# Antibody Fv variants against bacterial UDP-N-acetylglucosamine kinase

The target, bacterial UDP-N-acetylglucosamine kinase: MILLVSGATHTGKTVLAQKLIKQTSYSCLSIDLLKMGLIRSGTTELSVSDDGALRPFLWKIVKEIIKTAIENRQNLIVEGIYIPFDWQNDFSEDMLGQIKSYFIVMSKDYIENHFEDIKKFA

The starting Fv, with heavy (H:) and light (L:) chains each numbered sequentially: VH: EVQLVQSGAEVKKPGASVKVSCKASGYISSEDIIHWVRQAPGQGLEWIGGIILGDGETIYRRKFQGRVTMTADTSTSTVYMELSSLRSEDTAVYYCARSGDDLKGYWGQGTLVTVSS VL: DVQVTQSPSSLSASVGDRVTITCRSSQSNNGQIVLSLPSWYLHKPGKAPQLLIYEGSKRASGVPDRFSGSGSGTDFTLTISSLQPEDFATYYCMQRGQLQLTFGQGTKVEIK

The predicted pose of the binder on its target:
């Protein structure tokens, strides 16, 4: 099972991902950590300010990590802002059945204080 | 606070195009979206589309696909919406609105576009 | 995607009345769940929409205490505790998706 957690910058998506880790015991991939690893290692010449170019570059890698996790029957939370609007087009119907996606517009404070209400939609 | 200032009213004939500007002042993030929303007389608010300021990526409501183009000029902090093949039902007040990381929407003052023979 | 339905579409009320407007969002199951809280807007002809409530219950700056938002999940309410003459307007519930905005059809509050 893959849990995609996306949202705008400064939303509660990281907080939600942390609470989901505690509830599910799933491993978590932070796309921001992957980004910083690739930039700091020199694997890409893109910089932290190149969000437009970073999005397709990172998603190219992340979508294949997701496919690999599904094929290996691994459980994974994937969290970040680089998940494209039409991400569903990159997966087969069988794979889509293994993915649950959340797009977060809620504040960190709201998620901290209302997680039990949010869980009702899972 | 962000302020959004729009260009003035337009009168157009059917079949023409209109280009409305929206100049943002204040802090702008590359993740900010400028939305365009209209209200025709006697109608509710209708979302047309939006543009991400950082990379110019756009999404349009399907109803407007093929007739609307949104662009951004980051040097002037100005967003443009162009609507082509105008019809009388395109007569409306057109608003730009900022959606960003503070979870608040800020709105321009509106631009009346009148399409008449 | 998210559908937003307001109720009622119009109402008549007197100054001093308590007014309640409801907003229900339908969640899409196309492999995405949008977790957003509605904003509430006041709109008068010839003026920009005015933000009243954001994140479901937070009053925007300068908005009087008579406006309150409540609810959770898919069901949200705007309450005007004591209607004032300046409150006769159309009210919109709006929910933000990933890139799109979804408005309710509006609720026109008219003087009785």
């Amino acid at each position: 099972m893959i849990l995609l957690v996306s949202g705008a910058t400064h939303t509660g998506k990281t907080v939600l991902a942390q609470k989901l880790i505690k509830q599910t015991s799933y491993s978590c991939l932070s796309i921001d950590l992957l980004k910083m690893g690739l930039i700091r290692s020199g694997t890409t010449e893109l910089s932290v300010s190149d969000d437009g170019a970073l999005r397709p570059f990172l998603w190219k890698i992340v979508k294949e990590i997701i496919k690999t996790a599904i094929e290996n029957r691994q459980n994974l939370i994937v969290e970040g802002i680089y998940i494209p609007f039409d991400w569903q087009n990159d997966f087969s119907e069988d794979m889509l059945g293994q993915i649950k996606s959340y797009f977060i517009v809620m504040s960190k404070d709201y998620i901290e204080n209302h997680f039990e209400d949010i869980k009702k939609f899972a | 606070e962000v302020q959004l200032v729009q260009s003035g009213a337009e009168v157009k004939k059917p079949g023409a195009s209109v280009k409305v500007s929206c100049k943002a002042s204040g802090y702008i993030s590359s993740e900010d979206i400028i939305h365009w929303v209209r209200q025709a007389p006697g109608q509710g608010l209708e979302w047309i589309g939006g543009i991400i300021l950082g990379d110019g990526e756009t999404i349009y409501r399907r109803k407007f696909q093929g007739r609307v183009t949104m662009t951004a000029d980051t040097s002037t902090s100005t967003v443009y919406m162009e609507l082509s093949s105008l019809r009388s039902e395109d007569t409306a007040v057109y608003y730009c609105a900022r959606s960003g990381d503070d979870l608040k929407g800020y709105w321009g003052q509106g631009t009346l576009v009148t399409v008449s023979s | 995607d998210v559908q937003v339905t307001q109720s009622p579409s119009s109402l008549s009320a007197s100054v001093g009345d308590r007014v309640t407007i409801t907003c229900r969002s339908s969640q899409s199951n196309n492999g995405q769940i949008v977790l957003s809280l509605p904003s509430w807007y006041l709109h008068k002809p010839g003026k920009a929409p005015q933000l009243l409530i954001y994140e479901g219950s937070k009053r925007a700056s300068g908005v009087p205490d008579r406006f309150s938002g409540s609810g959770s999940g898919t069901d949200f309410t705007l309450t005007i505790s004591s209607l004032q003459p300046e409150d006769f307007a159309t009210y919109y519930c709006m929910q933000r998706g990933q890139l799109q905005l979804t408005f309710g059809q509006g609720t026109k509050v008219e003087i009785k």

All structures and outcomes here come from computation, and none from experiment.

## 1. H:I52R

H:I52, in CDR-H2, has no lasting contact with the target. What happens when a longer, positively charged arginine takes its place?

The variant scores above the start and becomes the template, the design on which further replacements are made. H:R52 lies against target R55 and F85, and H:E57 gains a hydrogen bond to the F85 backbone. The added contact probably outweighs repulsion between the arginines.

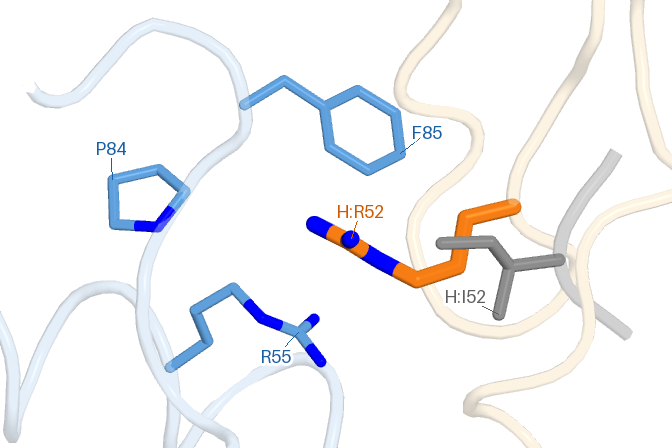
H:I52R near target R55, P84 and F85, with the old side chain gray, the new one orange and target residues blue. In every panel, a dashed line is a polar contact in that particular model; the text counts only contacts that most of the models share.

## 2. L:L37P

L:L37, in CDR-L1, rests against target M106 and Y110. How does proline compare?

Predicted affinity is about the same, so the template keeps leucine. Proline touches the same residues, suggesting that its compact ring can also cover this hydrophobic patch.

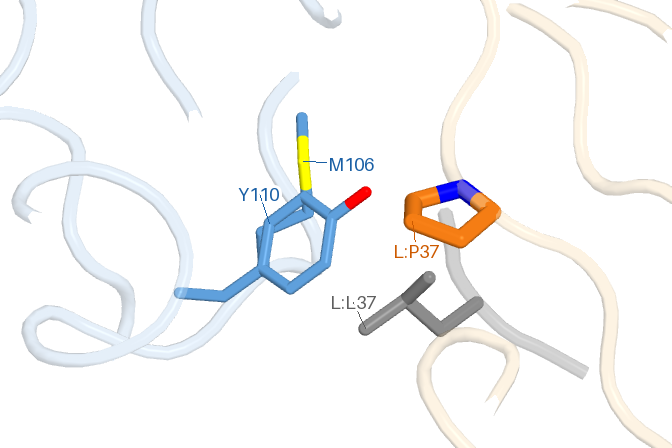
L:L37P beside target M106 and Y110.

## 3. H:E31G

In CDR-H1, H:E31 forms a salt bridge with target R55 and touches I81, but sits near the like charge of D51. What does removing its side chain do?

The glycine variant is a poorer predicted binder and is set aside. It has no stable contact here. Losing the salt bridge and packing seems to cost more than relief from repulsion returns.

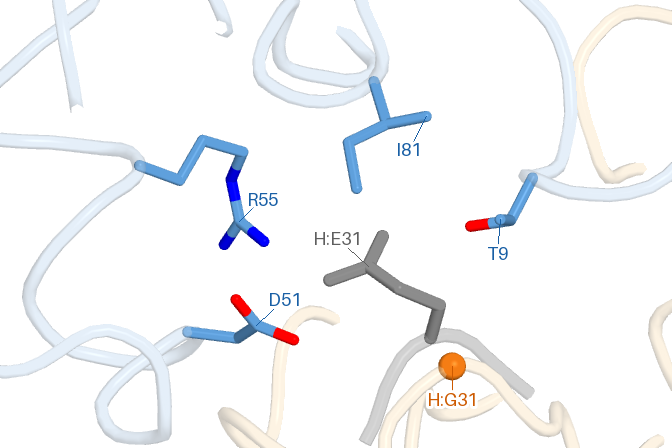
H:E31G with target T9, D51, R55 and I81.

## 4. H:D101H

H:D101, in CDR-H3, touches target T9 and H10 and hydrogen-bonds to the latter. Does a histidine here make a difference?

The two designs score about level, and aspartate stays. Histidine still meets target H10 but lacks the hydrogen bond, so neither that bond nor the negative charge appears essential.

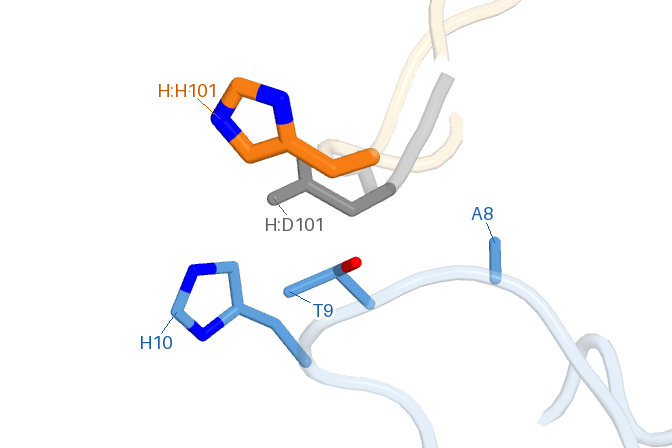
H:D101H beside target A8, T9 and H10.

## 5. L:Q32S

L:Q32, in CDR-L1, leans on target S101 and hydrogen-bonds to it. What follows from shortening it to serine?

Predicted affinity hardly moves, and glutamine is retained. Serine gives up the packing but preserves the hydrogen bond, which may be all this position needs to supply.

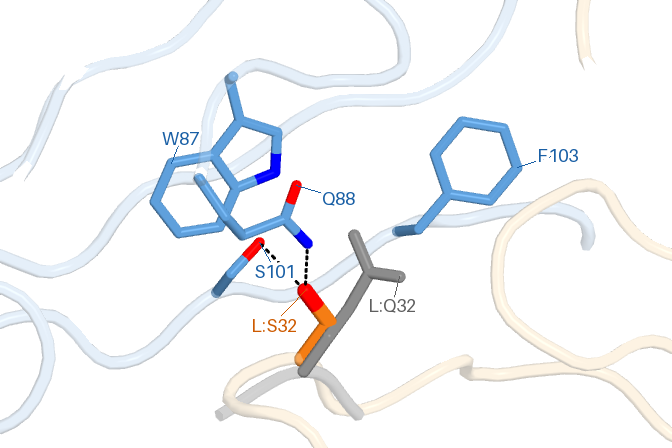
L:Q32S with target W87, Q88, S101 and F103.

## 6. L:V34M

L:V34 contacts target F103, between CDR-L1 residues that pair their backbones with a target strand. How does a longer, flexible methionine fare?

It is inferior by the score, so valine remains. Methionine only grazes target S101 and F103, and L:Q98 loses its contact with F103. Valine, branched close to the backbone, may better suit this extended stretch.

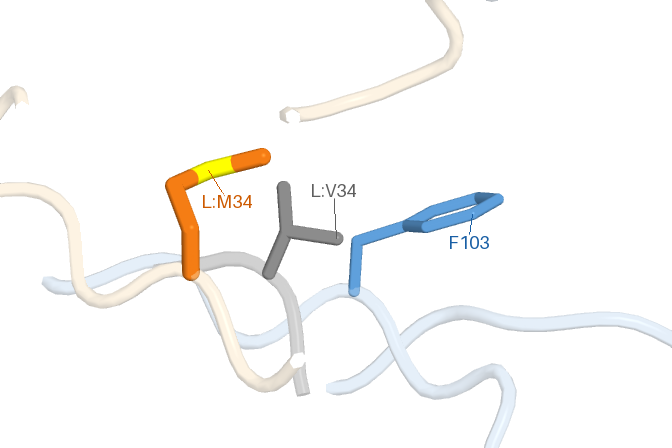
L:V34M beside target F103.

## 7. L:S36K

Farther along CDR-L1, the small L:S36 sits against target V105. What does lysine bring?

Predicted affinity is lower, and the replacement is dropped. Lysine merely brushes target M106, while neighboring L:L35 loses its backbone hydrogen bonds to F103 and V105. A long, charged side chain probably fits this nonpolar spot badly and disturbs the strand pairing.

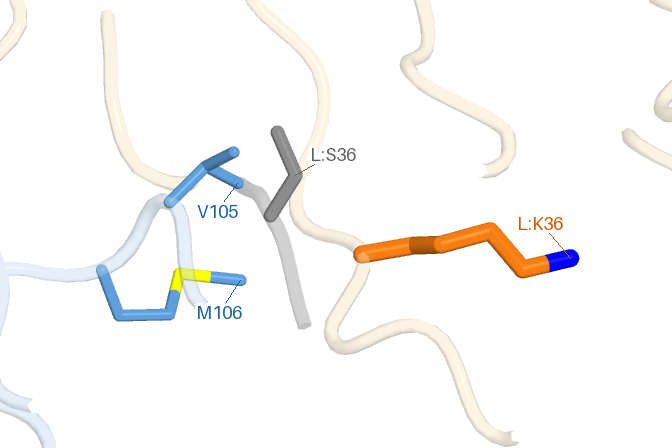
L:S36K near target V105 and M106.

## 8. H:E31D

H:E31 reaches target R55 and I81 while lying close to D51. What if aspartate offers the same charge on a shorter arm?

The result is effectively a tie, leaving the template unchanged. Aspartate instead touches target T9 and hydrogen-bonds to it, an exchange that plausibly makes up for the missing salt bridge.

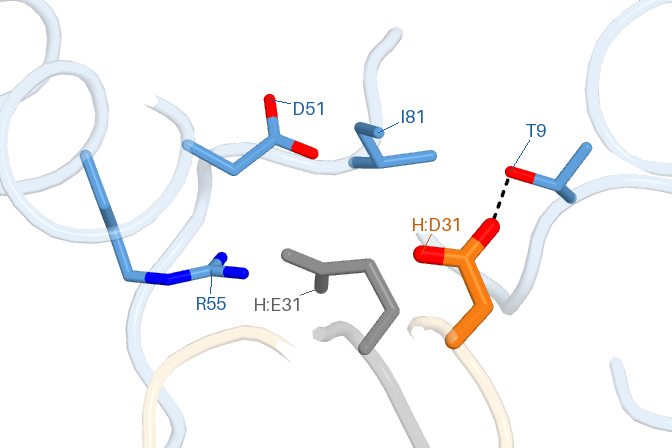
H:E31D with target T9, D51, R55 and I81.

## 9. H:E57W

H:E57, in CDR-H2, touches target F85 and hydrogen-bonds to its backbone, with the acidic D86 nearby. How does an uncharged tryptophan compare?

It is a comparable predicted binder and is not carried forward. Tryptophan keeps contact with target F85 but sheds both the hydrogen bond and the charge conflict, changes that may cancel.

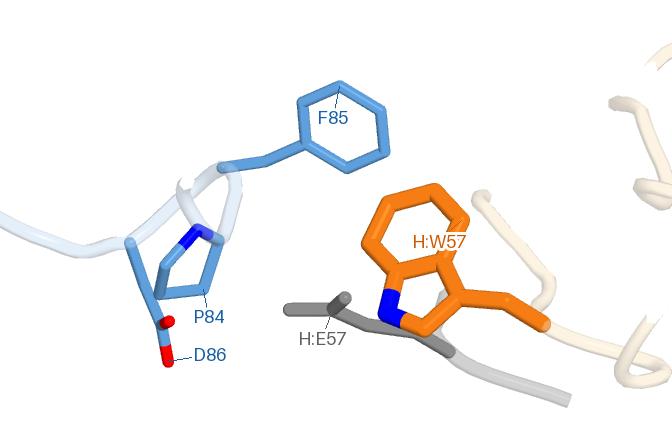
H:E57W beside target P84, F85 and D86.

## 10. H:E31W

The template still has H:E31, paired with target R55 and touching I81. What happens with a bulky aromatic ring there?

The variant scores on a par with the template, which keeps glutamate. Tryptophan spreads across target H10, D51, I81 and Y82. Taken with glycine and aspartate, this suggests that reaching the target matters more here than any particular chemistry.

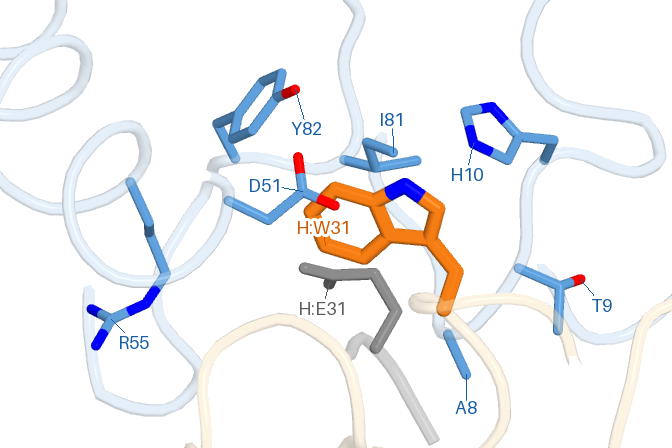
H:E31W among target H10, D51, R55, I81 and Y82.

## 11. L:I33V

L:I33, in CDR-L1, pairs its backbone with target S101 and F103, while its side chain meets K100, Y102 and F121. Does trimming it to valine matter?

Predicted affinity is essentially unchanged, and isoleucine stays. Valine loses only the contact with target K100, so the backbone pairing and aromatic neighbors probably count for more.

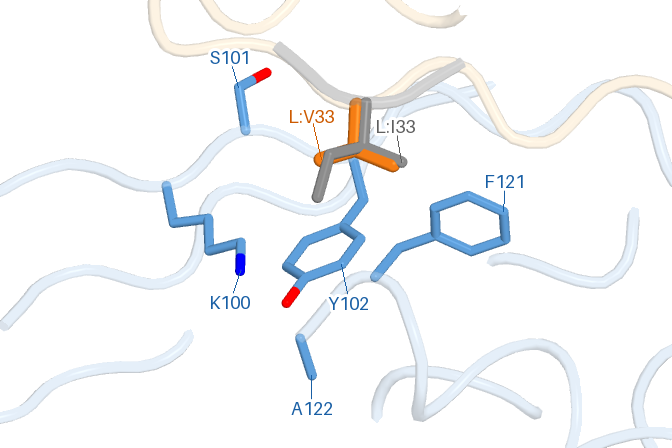
L:I33V with target K100, S101, Y102 and F121.

## 12. H:D101E

H:D101 lies against target T9 and H10, with a hydrogen bond to H10. What does lengthening the acid do?

It scores much as before, so aspartate is kept. Glutamate still touches and hydrogen-bonds to target H10 but leaves T9. As with histidine, keeping contact with H10 seems sufficient.

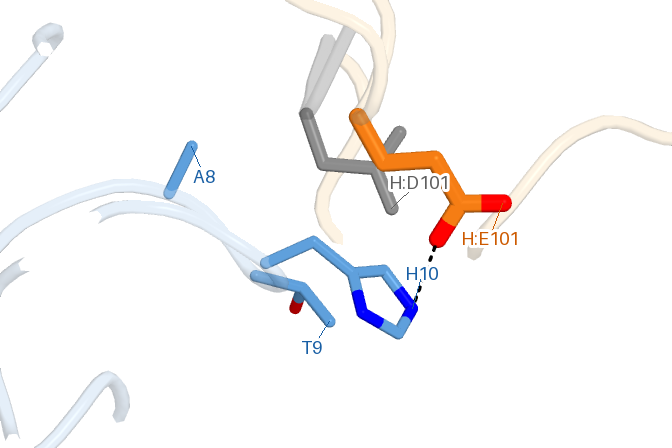
H:D101E beside target A8, T9 and H10.

## 13. L:Q98P and L:L99T

In CDR-L3, L:Q98 touches target F103 and L:L99 touches F85. How do proline and threonine fare together?

The pair is superior by the score and enters the template. Each new residue keeps its predecessor's partner, and H:I59 gains contact with target F85, although some light-chain contacts disappear. Proline may steady the loop against the aromatic rings, but this step cannot separate the two replacements.

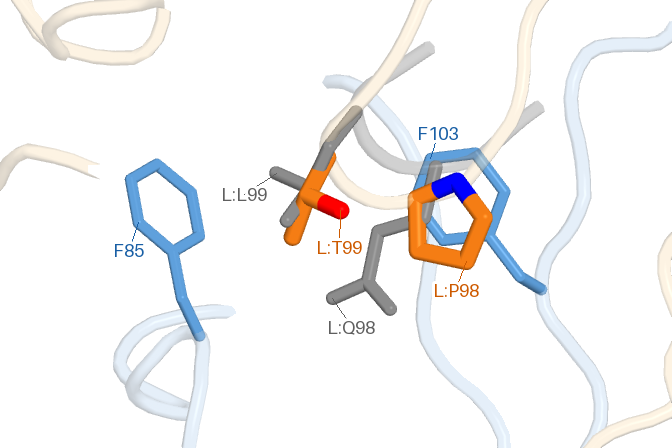
L:Q98P and L:L99T with target F85 and F103.

## 14. L:L37P

L:L37 still rests against target M106 and Y110. With CDR-L3 altered, what does proline do here?

This time predicted affinity is higher, and proline joins the template. Its partners are unchanged, but L:E55 gains contact with target M106 and a hydrogen bond to the S107 backbone. L:Q32 reaches W87, while L:G31 loses its backbone bond to S101. Proline may settle CDR-L1 differently, and the contrast with step 2 suggests that its value depends on the surrounding loops.

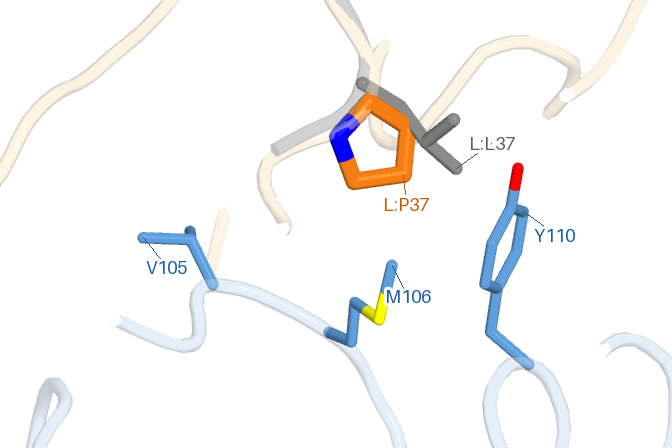
L:L37P near target V105, M106 and Y110.

## 15. L:G31N

L:G31, in CDR-L1, now has no persistent target contact. What changes with asparagine?

The designs score alike, and glycine remains. Asparagine restores backbone pairing with target S101, but contacts elsewhere with W87, M106 and S107 are lost, possibly offsetting the gain.

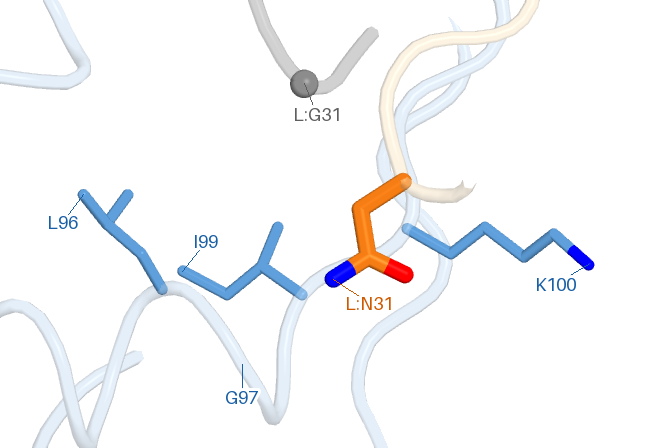
L:G31N, with the old binder laid onto the new pose, near target L96, G97, I99 and K100.

## 16. H:G105V

H:G105, in CDR-H3, makes no regular contact with the target. Does giving it a valine side chain have any effect?

The variant is a better predicted binder and becomes the template. Valine does not touch the target either, yet H:R52 and H:D101 gain hydrogen bonds to the backbones of target I83 and H10, respectively, and H:L103 reaches T9. The effect is presumably indirect, with valine restricting a loop that glycine leaves flexible.

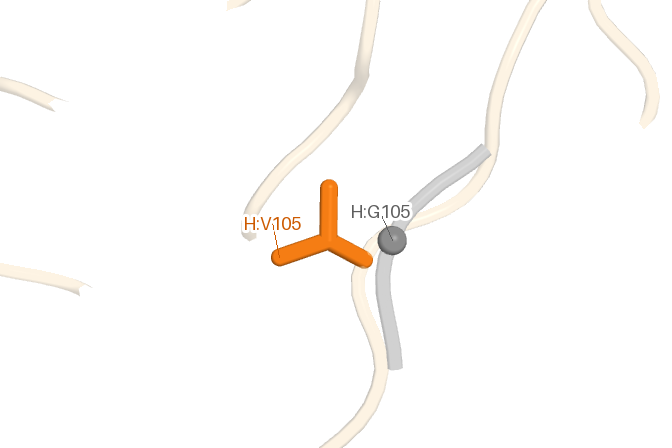
H:G105V, with no target residue close enough to be drawn.

## 17. H:R52D

H:R52 lies against target F85 and the like-charged R55, and hydrogen-bonds to the I83 backbone. What comes of reversing its charge with aspartate?

The variant scores below the template, so arginine stays. Aspartate forms a salt bridge with target R55 and still touches F85, but the bond to I83 disappears. H:E31 also loses its salt bridge to R55, and CDR-H3 gives up the contacts gained in step 16. Reach and hydrogen bonding apparently matter more here than matching charges.

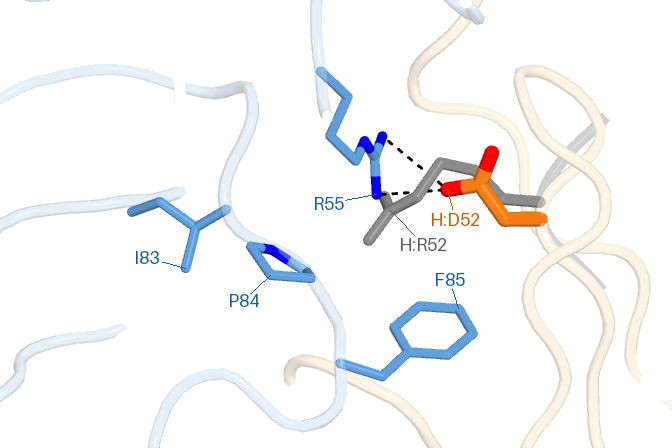
H:R52D with target R55, I83, P84 and F85.

## The final design and what the target wants

The best design is the template from step 16, which scores far above the start. It carries H:I52R, H:G105V, L:L37P, L:Q98P and L:L99T, and its interface is predicted with confidence.

Its sequence: VH: EVQLVQSGAEVKKPGASVKVSCKASGYISSEDIIHWVRQAPGQGLEWIGGIRLGDGETIYRRKFQGRVTMTADTSTSTVYMELSSLRSEDTAVYYCARSGDDLKVYWGQGTLVTVSS VL: DVQVTQSPSSLSASVGDRVTITCRSSQSNNGQIVLSPPSWYLHKPGKAPQLLIYEGSKRASGVPDRFSGSGSGTDFTLTISSLQPEDFATYYCMQRGPTQLTFGQGTKVEIK

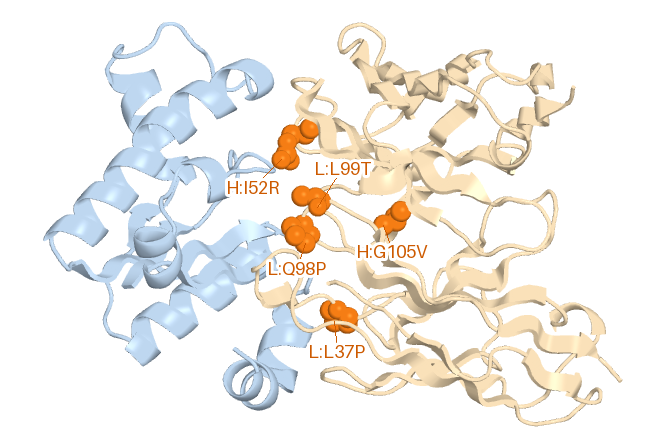
The whole final complex, with the target pale blue, the binder pale orange and side chains that differ from the start as orange spheres.

The predictions favor a CDR-L1 that runs alongside the target's strand, with L:I33 and L:L35 bonding to the backbones of target S101, F103 and V105. Around that pairing they favor a branched hydrophobic residue at L:33, valine over methionine at L:34 and a small serine over lysine at L:36. Proline at L:37, against target M106 and Y110, is preferred once L:P98 and L:T99 cover F103 and F85.

On the heavy chain, they favor a long arginine at H:52, reaching target R55, I83 and F85, and valine over glycine at H:105, away from direct contact. H:31 accepts acidic or aromatic side chains that reach the target, and H:101 accepts either acid or histidine against target H10. By these predictions, the things to avoid are long side chains at L:34 and L:36, glycine at H:31, and trading the reach of H:R52 for a short acid, even one that forms a salt bridge.